Designing a minibinder against PaaJ

The target was the bacterial phenylacetate-CoA oxygenase subunit PaaJ, or possibly one domain of it.

Target sequence: MVVTEEYIWQILEEIPDPEVPVLNLLDLGIIRDVILNEDEIEIVVTPTYSGCPATSMINMAIKMKLIEKGFNNIKLTNRLSPAWTTDWMTEEGKQKLKAYGIAPPVYSKNNDELFSKTDEVECPLCGSRYTHLVSQFGSTACKALYQCDDCREPFDYFKCH

Starting binder sequence: GRRRLKIRLKRQLLRSFSKHMKHKRRRIRYYRRKAKKSRKRNPRFRRHYKRKVRRIKASIKKPEKMVELFIRLLLALE

Here is the predicted structure of the unmutated complex.
């Protein structure tokens, strides 16, 4: 079998995120690089935030999936700089979030402005642009709670990072 | 040696898994409280919070099986 970076990326695509399982690790953009060095496969990972409790689970899932595919020389590198940003999410990942009922991030270039007044969060259920913030935080800091003004349904917003 | 390294990796993974599960259980308790507080006045929010609990609970069972299988694979390799 010829081992290519493309094949390794395809394997990694099979791994769901342990916190948002509708997304895979490529959807979130947390896999930063795949490096083939002779018989070593290095996977570079950036977690979505510092101290994320899912980081060890993600590393384990990567190792386990590659071992299942017959690879035994695996190096995992956790790169914390640059920090993960919602700009690394794929368009497919954003569409999966929307279908799951979570509004995808709109824009993340304003990290020093906590919640931009220009953020217009579209309702993932009915498509309305008329929605309002109910709570800046849920059980985690990564999501905000919104309600649609048209269909009246509450939904989570995956905040920009 | 190498056997002791594998045992250390097993313990590290079990600790990380335990921490991850505690986080999920904390989130379940949070959304259960929110659902209870929303019961009569906010039925749409109550349904939303109950859905969050259901989704978090569903996300727990698969990782438990994965950790057990991974430990077996780790101890069997090399």
């Amino acid at each position: 079998m010829v081992v290519t970076e493309e094949y390794i990326w395809q394997i990694l695509e099979e791994i769901p995120d342990p916190e948002v399982p509708v997304l895979n690790l490529l959807d979130l953009g947390i896999i930063r690089d795949v490096i083939l060095n002779e018989d070593e496969i290095e996977i570079v990972v950036t977690p979505t935030y510092s101290g994320c409790p899912a980081t060890s689970m993600i590393n384990m899932a990567i190792k386990m999936k590659l071992i299942e595919k017959g690879f035994n020389n695996i190096k995992l590198t956790n790169r914390l700089s640059p920090a993960w940003t919602t700009d690394w999410m794929t368009e497919e990942g954003k569409q999966k979030l929307k279908a799951y009922g979570i509004a995808p991030p709109v824009y993340s270039k304003n990290n020093d402005e906590l919640f931009s007044k220009t953020d217009e969060v579209e309702c993932p259920l009915c498509g309305s642009r008329y929605t309002h913030l109910v709570s800046q935080f849920g059980s985690t800091a990564c999501k905000a709670l919104y309600q649609c003004d048209d269909c009246r349904e509450p939904f989570d917003y995956f905040k920009c990072h | 040696g190498r056997r002791r390294l594998k045992i250390r990796l097993k313990r590290q993974l079990l600790r990380s898994f335990s921490k991850h599960m505690k986080h999920k259980r904390r989130r379940i308790r949070y959304y259960r409280r929110k659902a209870k507080k929303s019961r009569k006045r906010n039925p749409r929010f109550r349904r939303h919070y109950k859905r969050k609990v259901r989704r978090i609970k569903a996300s727990i069972k698969k990782p438990e099986k994965m950790v057990e299988l991974f430990i077996r694979l780790l101890l069997a390799l090399e």

The site on PaaJ included a methionine-rich helical surface (Met57, Met60, Met64), a strand surface (Val134, Leu145, Pro154) with nearby acidic residues, and loops around Pro18 and Ser139. The 78-residue binder met it with two helices. Every structure and binding outcome here came from computation, not experiment. Mutations were made in the binder, each time on the current lead, which at first was the starting design.

The first design combined F45Y, R55M and V67M and was classified as reducing predicted affinity. In the second helix, Tyr45 kept the phenylalanine's contacts and added a hydrogen bond to the target's Gln147. However, Met55 could not make the arginine's hydrogen bond to the backbone of the target's Tyr100, and Met67 lost the valine's contact with the target's Met60. These losses may have outweighed the gain.

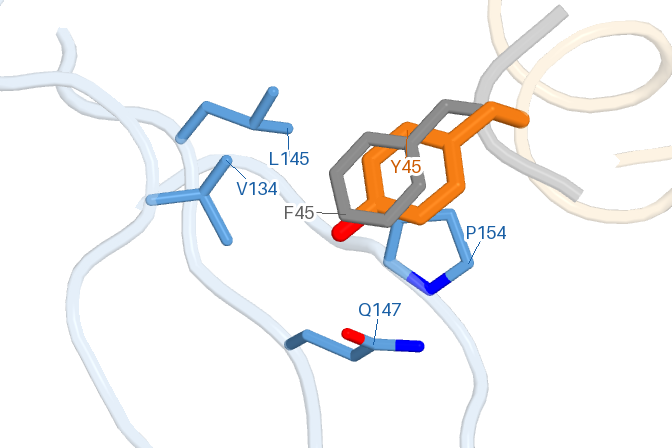
F45Y beside the target's Val134, Leu145, Gln147 and Pro154, with the old side chain gray, the new one orange and target residues blue. Throughout, dashed lines are the polar contacts of just the one model drawn; a bond that most other predictions lack is treated as absent in the text.

Together, F17Y, Y30F and K52G were probably a neutral change in the model. In the first helix, Tyr17 only grazed the target's Met57, where phenylalanine had packed, while Phe30 still lay against the target's Gly138 and Ser139. Gly52 gave up a salt bridge to the target's Asp156 but also removed a positive charge near its Lys143, so the effects may have cancelled.

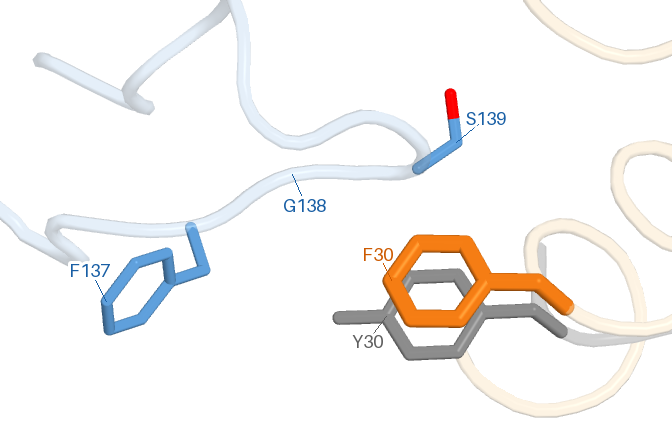
Y30F with the target's Phe137, Gly138 and Ser139.

Carrying F17R, R27I and R47A, the modelled complex appeared as stable as the current lead's. Arg17 hardly reached the target's Met57, and Ala47 dropped a marginal contact with its Glu153. Ile27 still touched the target's Ser139, losing a hydrogen bond there along with the like charge near Lys143, another plausible trade.

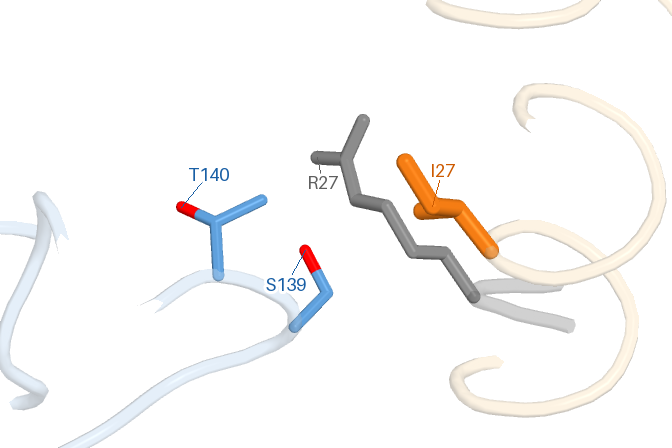
R27I with the target's Ser139 and Thr140.

With H20L alone, the binder was predicted to outbind the current lead. Histidine in this first-helix position had rested against the target's Ala54 and Met57. Leucine kept both and reached Pro18, and the binder's Ser16 gained a hydrogen bond to the backbone of the target's Ser56. A nonpolar side chain probably suited these nonpolar neighbors better than a polar ring. This design became the current lead.

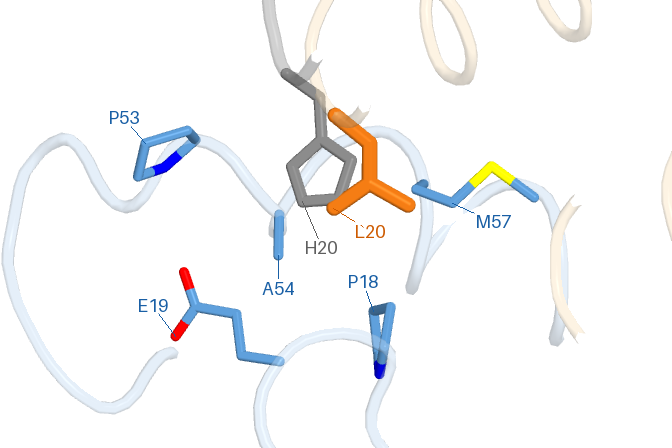
H20L among the target's Pro18, Glu19, Pro53, Ala54 and Met57.

Once Y30H was in the sequence, predicted affinity was essentially unchanged. The smaller ring kept contact with the target's Ser139 but left Gly138, suggesting that full coverage of this loop mattered little.

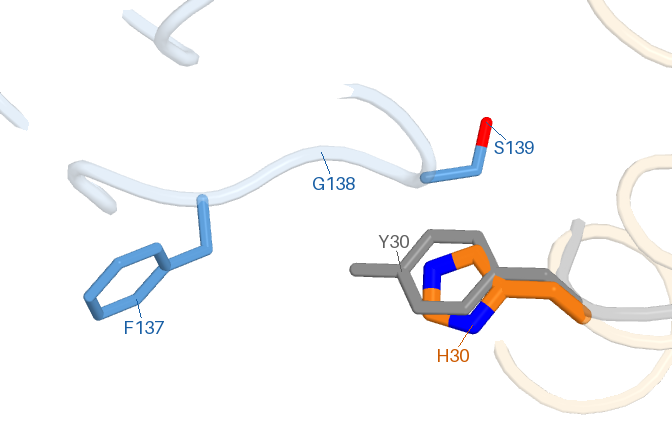
Y30H with the target's Phe137, Gly138 and Ser139.

Q12E was classed as neutral for computed affinity. Glutamate in this first-helix position still lay against the target's Met60 and added a salt bridge to Lys63. Ion pairs at a protein surface compete with water, which may be why this one brought no clear benefit.

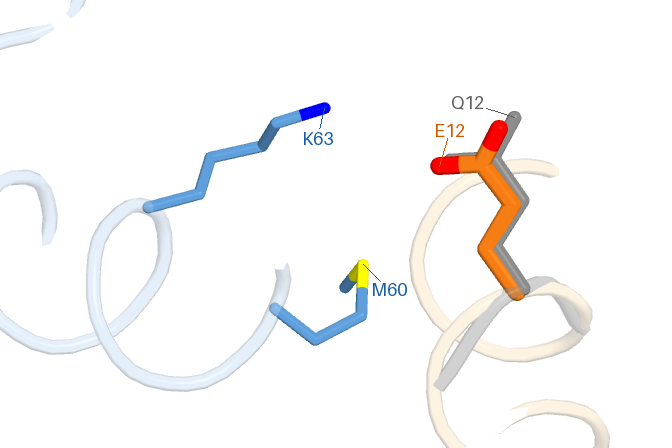
Q12E with the target's Met60 and Lys63.

Q12V, H23Y and R55Y together gave what was probably a far worse binder in the model. Val12 left the target's Met60. In the first helix, His23 had hydrogen-bonded to the target's Glu19 and touched Pro53, whereas tyrosine only brushed Thr140. Tyr55 reached the target's Pro21 but lost the hydrogen bond to the Tyr100 backbone. The damage could not be assigned to any one mutation.

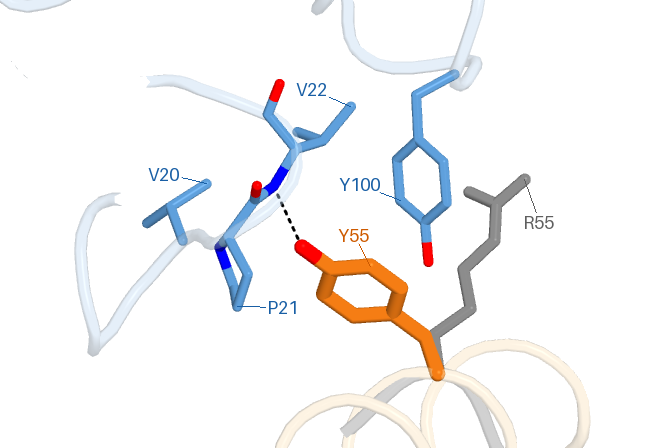
R55Y with the target's Val20, Pro21, Val22 and Tyr100.

With L13F, the computed complex appeared less stable than the current lead's. Leucine in the first helix had contacted the target's Met60, and phenylalanine spread to Met57 and Met64 too. Yet the binder's Leu74 lost Met64, and its Phe70 lost the target's Lys65. The larger ring may have crowded the second helix away from the target.

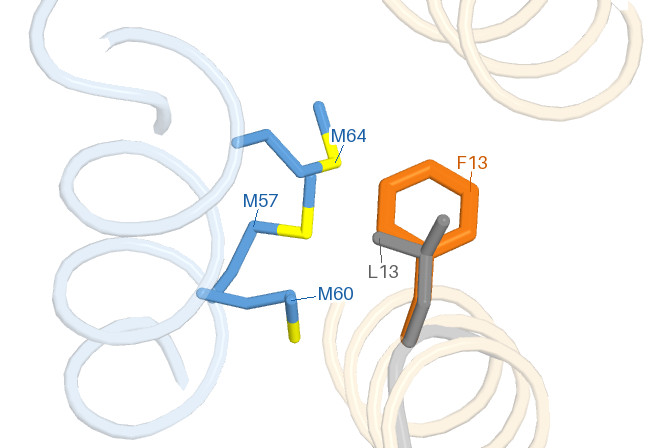
L13F against the target's Met57, Met60 and Met64.

The binder containing R44Q was expected to track the current lead closely. Arginine in the second helix had lain along the target's Arg152, Glu153 and Pro154, forming a salt bridge with Glu153. Glutamine kept only Pro154, so that ion pair seemed dispensable.

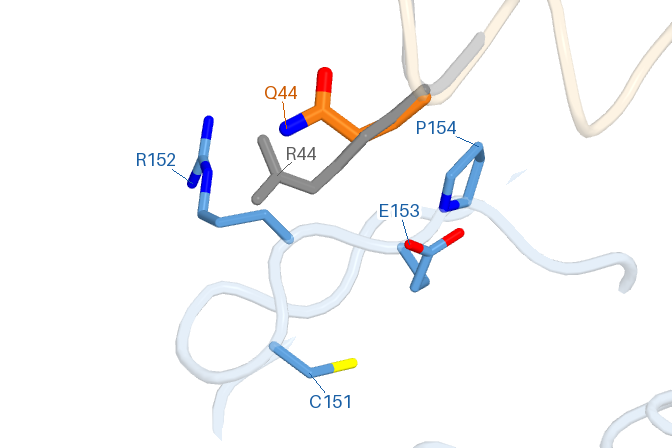
R44Q with the target's Cys151, Arg152, Glu153 and Pro154.

After K19V, H23A and K24F were introduced, predicted affinity stayed about the same. In the first helix, Val19 settled against the target's Pro53, which Ala23 also touched, and Phe24 leaned on the target's Glu19. The new packing may have offset the loss of hydrogen bonds from His23 to Glu19 and from Lys24 to the Pro18 backbone.

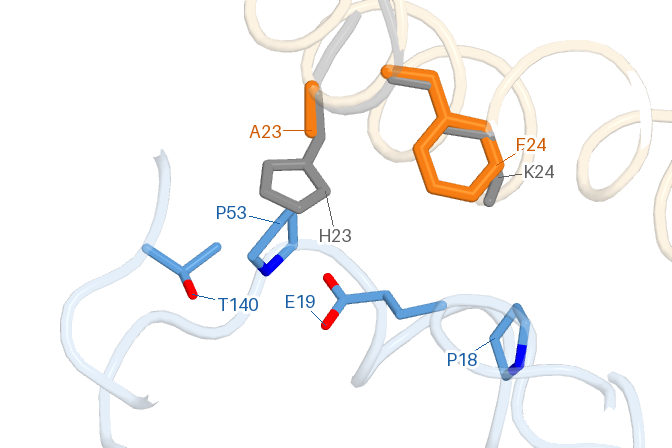
H23A and K24F with the target's Pro18, Glu19, Pro53 and Thr140.

The combination of L5Y, L69Y and L74I was classified as enhancing predicted affinity. Neither Leu5 in the first helix nor Leu69 in the second had made lasting contact with the target. Tyr5 now skimmed its Lys63 and Ile67, while Tyr69 rested against Glu68 and hydrogen-bonded to it. Ile74 kept the leucine's contact with the target's Met64. Extending the interface with longer, hydroxyl-bearing side chains plausibly helped, although no mutation was tested alone. All three were carried forward in the new lead.

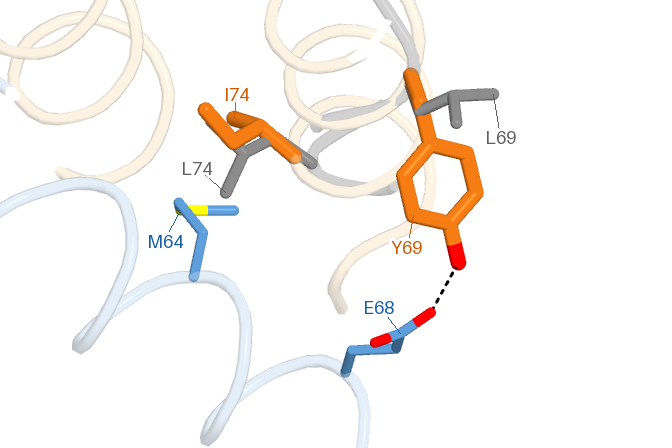
L74I and L69Y with the target's Met64 and Glu68.

R27V was probably a neutral change, according to the prediction. Like isoleucine earlier, valine touched the target's Ser139 without the arginine's hydrogen bond. Relief of repulsion from the target's Lys143 may again have compensated.

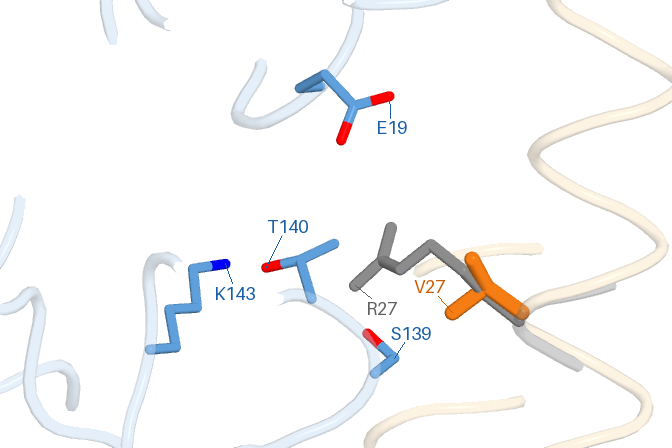
R27V with the target's Glu19, Ser139, Thr140 and Lys143.

Carrying F17E, Y31H and S59L, the complex was modelled as less stable than the current lead's. Glu17 put a charge beside the target's nonpolar Met57 and scarcely touched it. Tyr31, in the first helix, had hydrogen-bonded to the side chain and backbone of the target's Ser139, and histidine did neither. Leu59, in the second helix, simply kept the serine's contact with the target's Pro21. Since position 17 had tolerated arginine in an earlier combination, the lost tyrosine was a reasonable suspect.

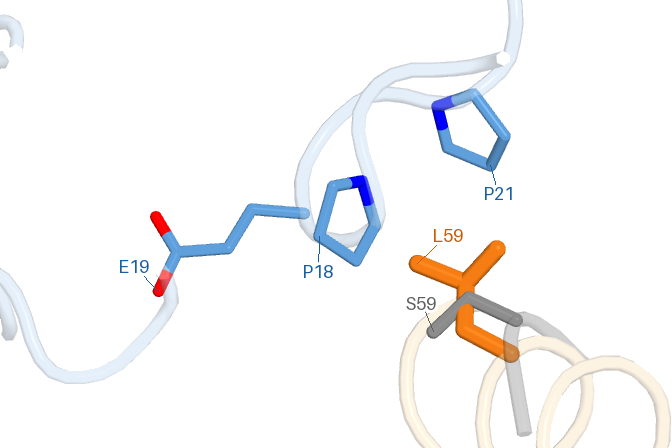
S59L with the target's Pro18, Glu19 and Pro21.

With F70N included, the binder was predicted to perform much like the current lead. Phenylalanine in the second helix had covered the target's Ala61 and Met64, and asparagine kept only Met64. Other packing against the target's Met57 and Ala61 also disappeared, while the binder's Leu73 regained the target's Ile67. The contacts did not explain this tolerance.

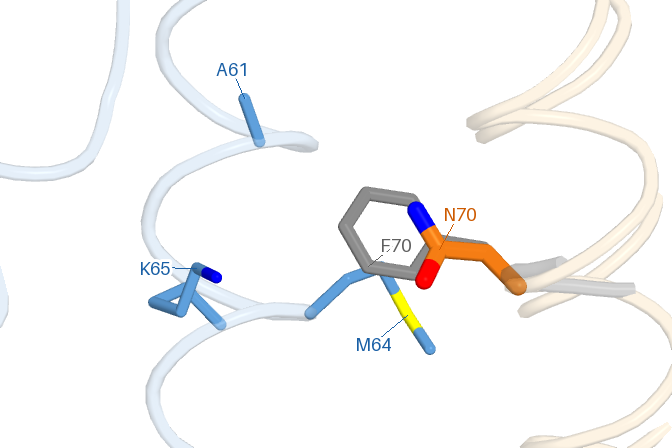
F70N with the target's Ala61, Met64 and Lys65.

Once F17I, Y31R and F45M were in place, predicted affinity was far lower. Ile17 preserved contact with the target's Met57. Arg31 still hydrogen-bonded to the target's Ser139 but lost the packing and backbone bond, and the binder's Arg27 also let go of that serine. Met45 kept the target's Leu145 and Pro154 but not Val134 or Gln147. Flexible chains probably replaced the two broad rings poorly, though their effects were not separated.

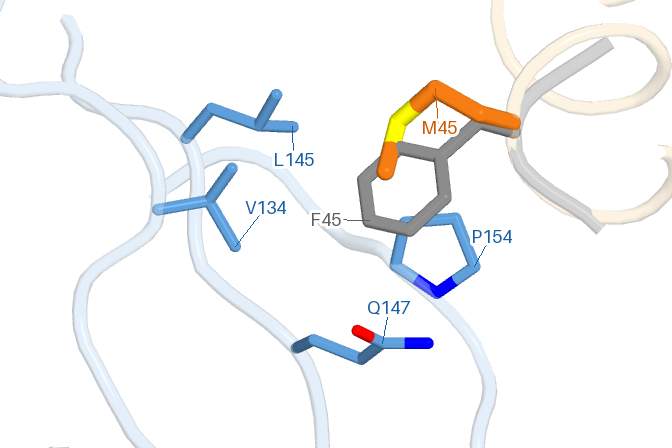
F45M with the target's Val134, Leu145, Gln147 and Pro154.

S16A was rated neutral for predicted affinity. Alanine in the first helix remained against the target's Ser56 and Met57 without the serine's hydrogen bonds to Ser56. Those bonds may have added little, or alanine's preference for helices may have made up for them.

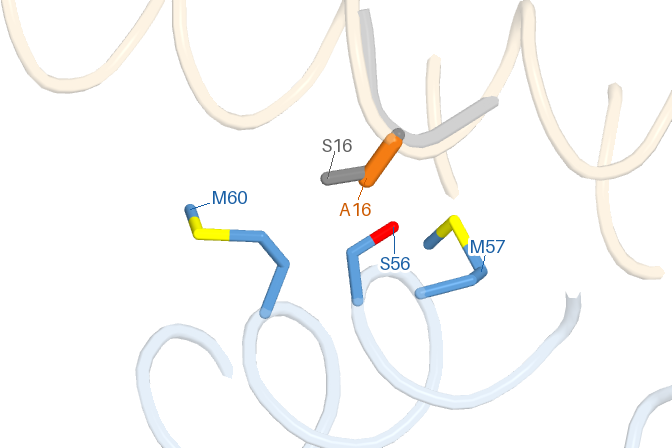
S16A with the target's Ser56, Met57 and Met60.

Y30W, R55K and I74M together made what the model judged probably a worse binder. Trp30 kept contact with the target's Gly138 and Ser139, and Lys55 preserved the hydrogen bond to its Tyr100 backbone. Met74 made only glancing contact with the target's Met64, and the binder's Tyr31 lost its bond to the Ser139 backbone. Looser packing at Met64 may have contributed, but the cause was not isolated.

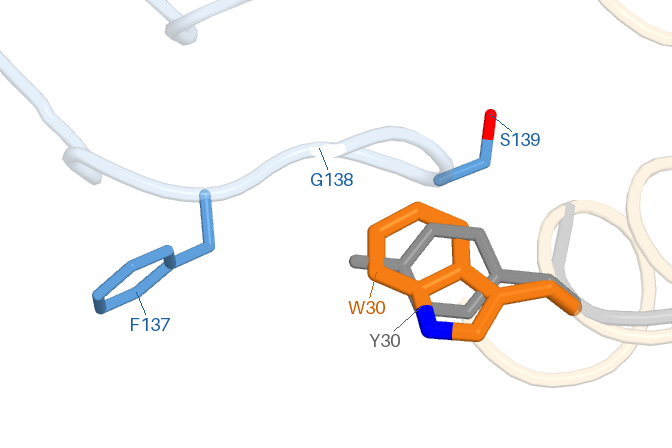
Y30W with the target's Phe137, Gly138 and Ser139.

The best design overall therefore carried L5Y, H20L, L69Y and L74I. It was predicted to bind far better than the starting design, and its interface was modelled with confidence.

Final binder sequence: GRRRYKIRLKRQLLRSFSKLMKHKRRRIRYYRRKAKKSRKRNPRFRRHYKRKVRRIKASIKKPEKMVEYFIRLILALE

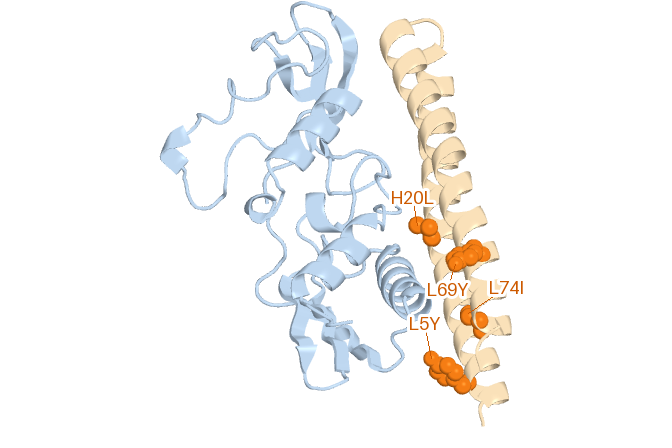
The final complex, with the target pale blue, the binder pale orange and side chains that differ from the start as orange spheres.

The predictions favored well-fitted nonpolar side chains along the target's helical surface. The clearest cases were leucine at binder position 20, near the target's Pro18 and Ala54, and leucine rather than phenylalanine at position 13, against Met60. They also favored Tyr5, Tyr69 and Ile74 as a set, with Tyr69 bonding to the target's Glu68 and Ile74 resting on Met64.

Elsewhere, they favored keeping the binder's Tyr31 at the target's Ser139, Phe45 on the surface around Leu145, and Arg55 at Tyr100. Every design that replaced one of these fared worse, although always with other mutations present. Binder positions 12, 16, 27, 30, 44 and 70 each tolerated a single substitution, and adding or removing a salt bridge made little difference. The changes to avoid, as far as the predictions showed, were extra bulk at position 13 and the loss of the aromatic rings that covered the target's Ser139 loop and strand surface.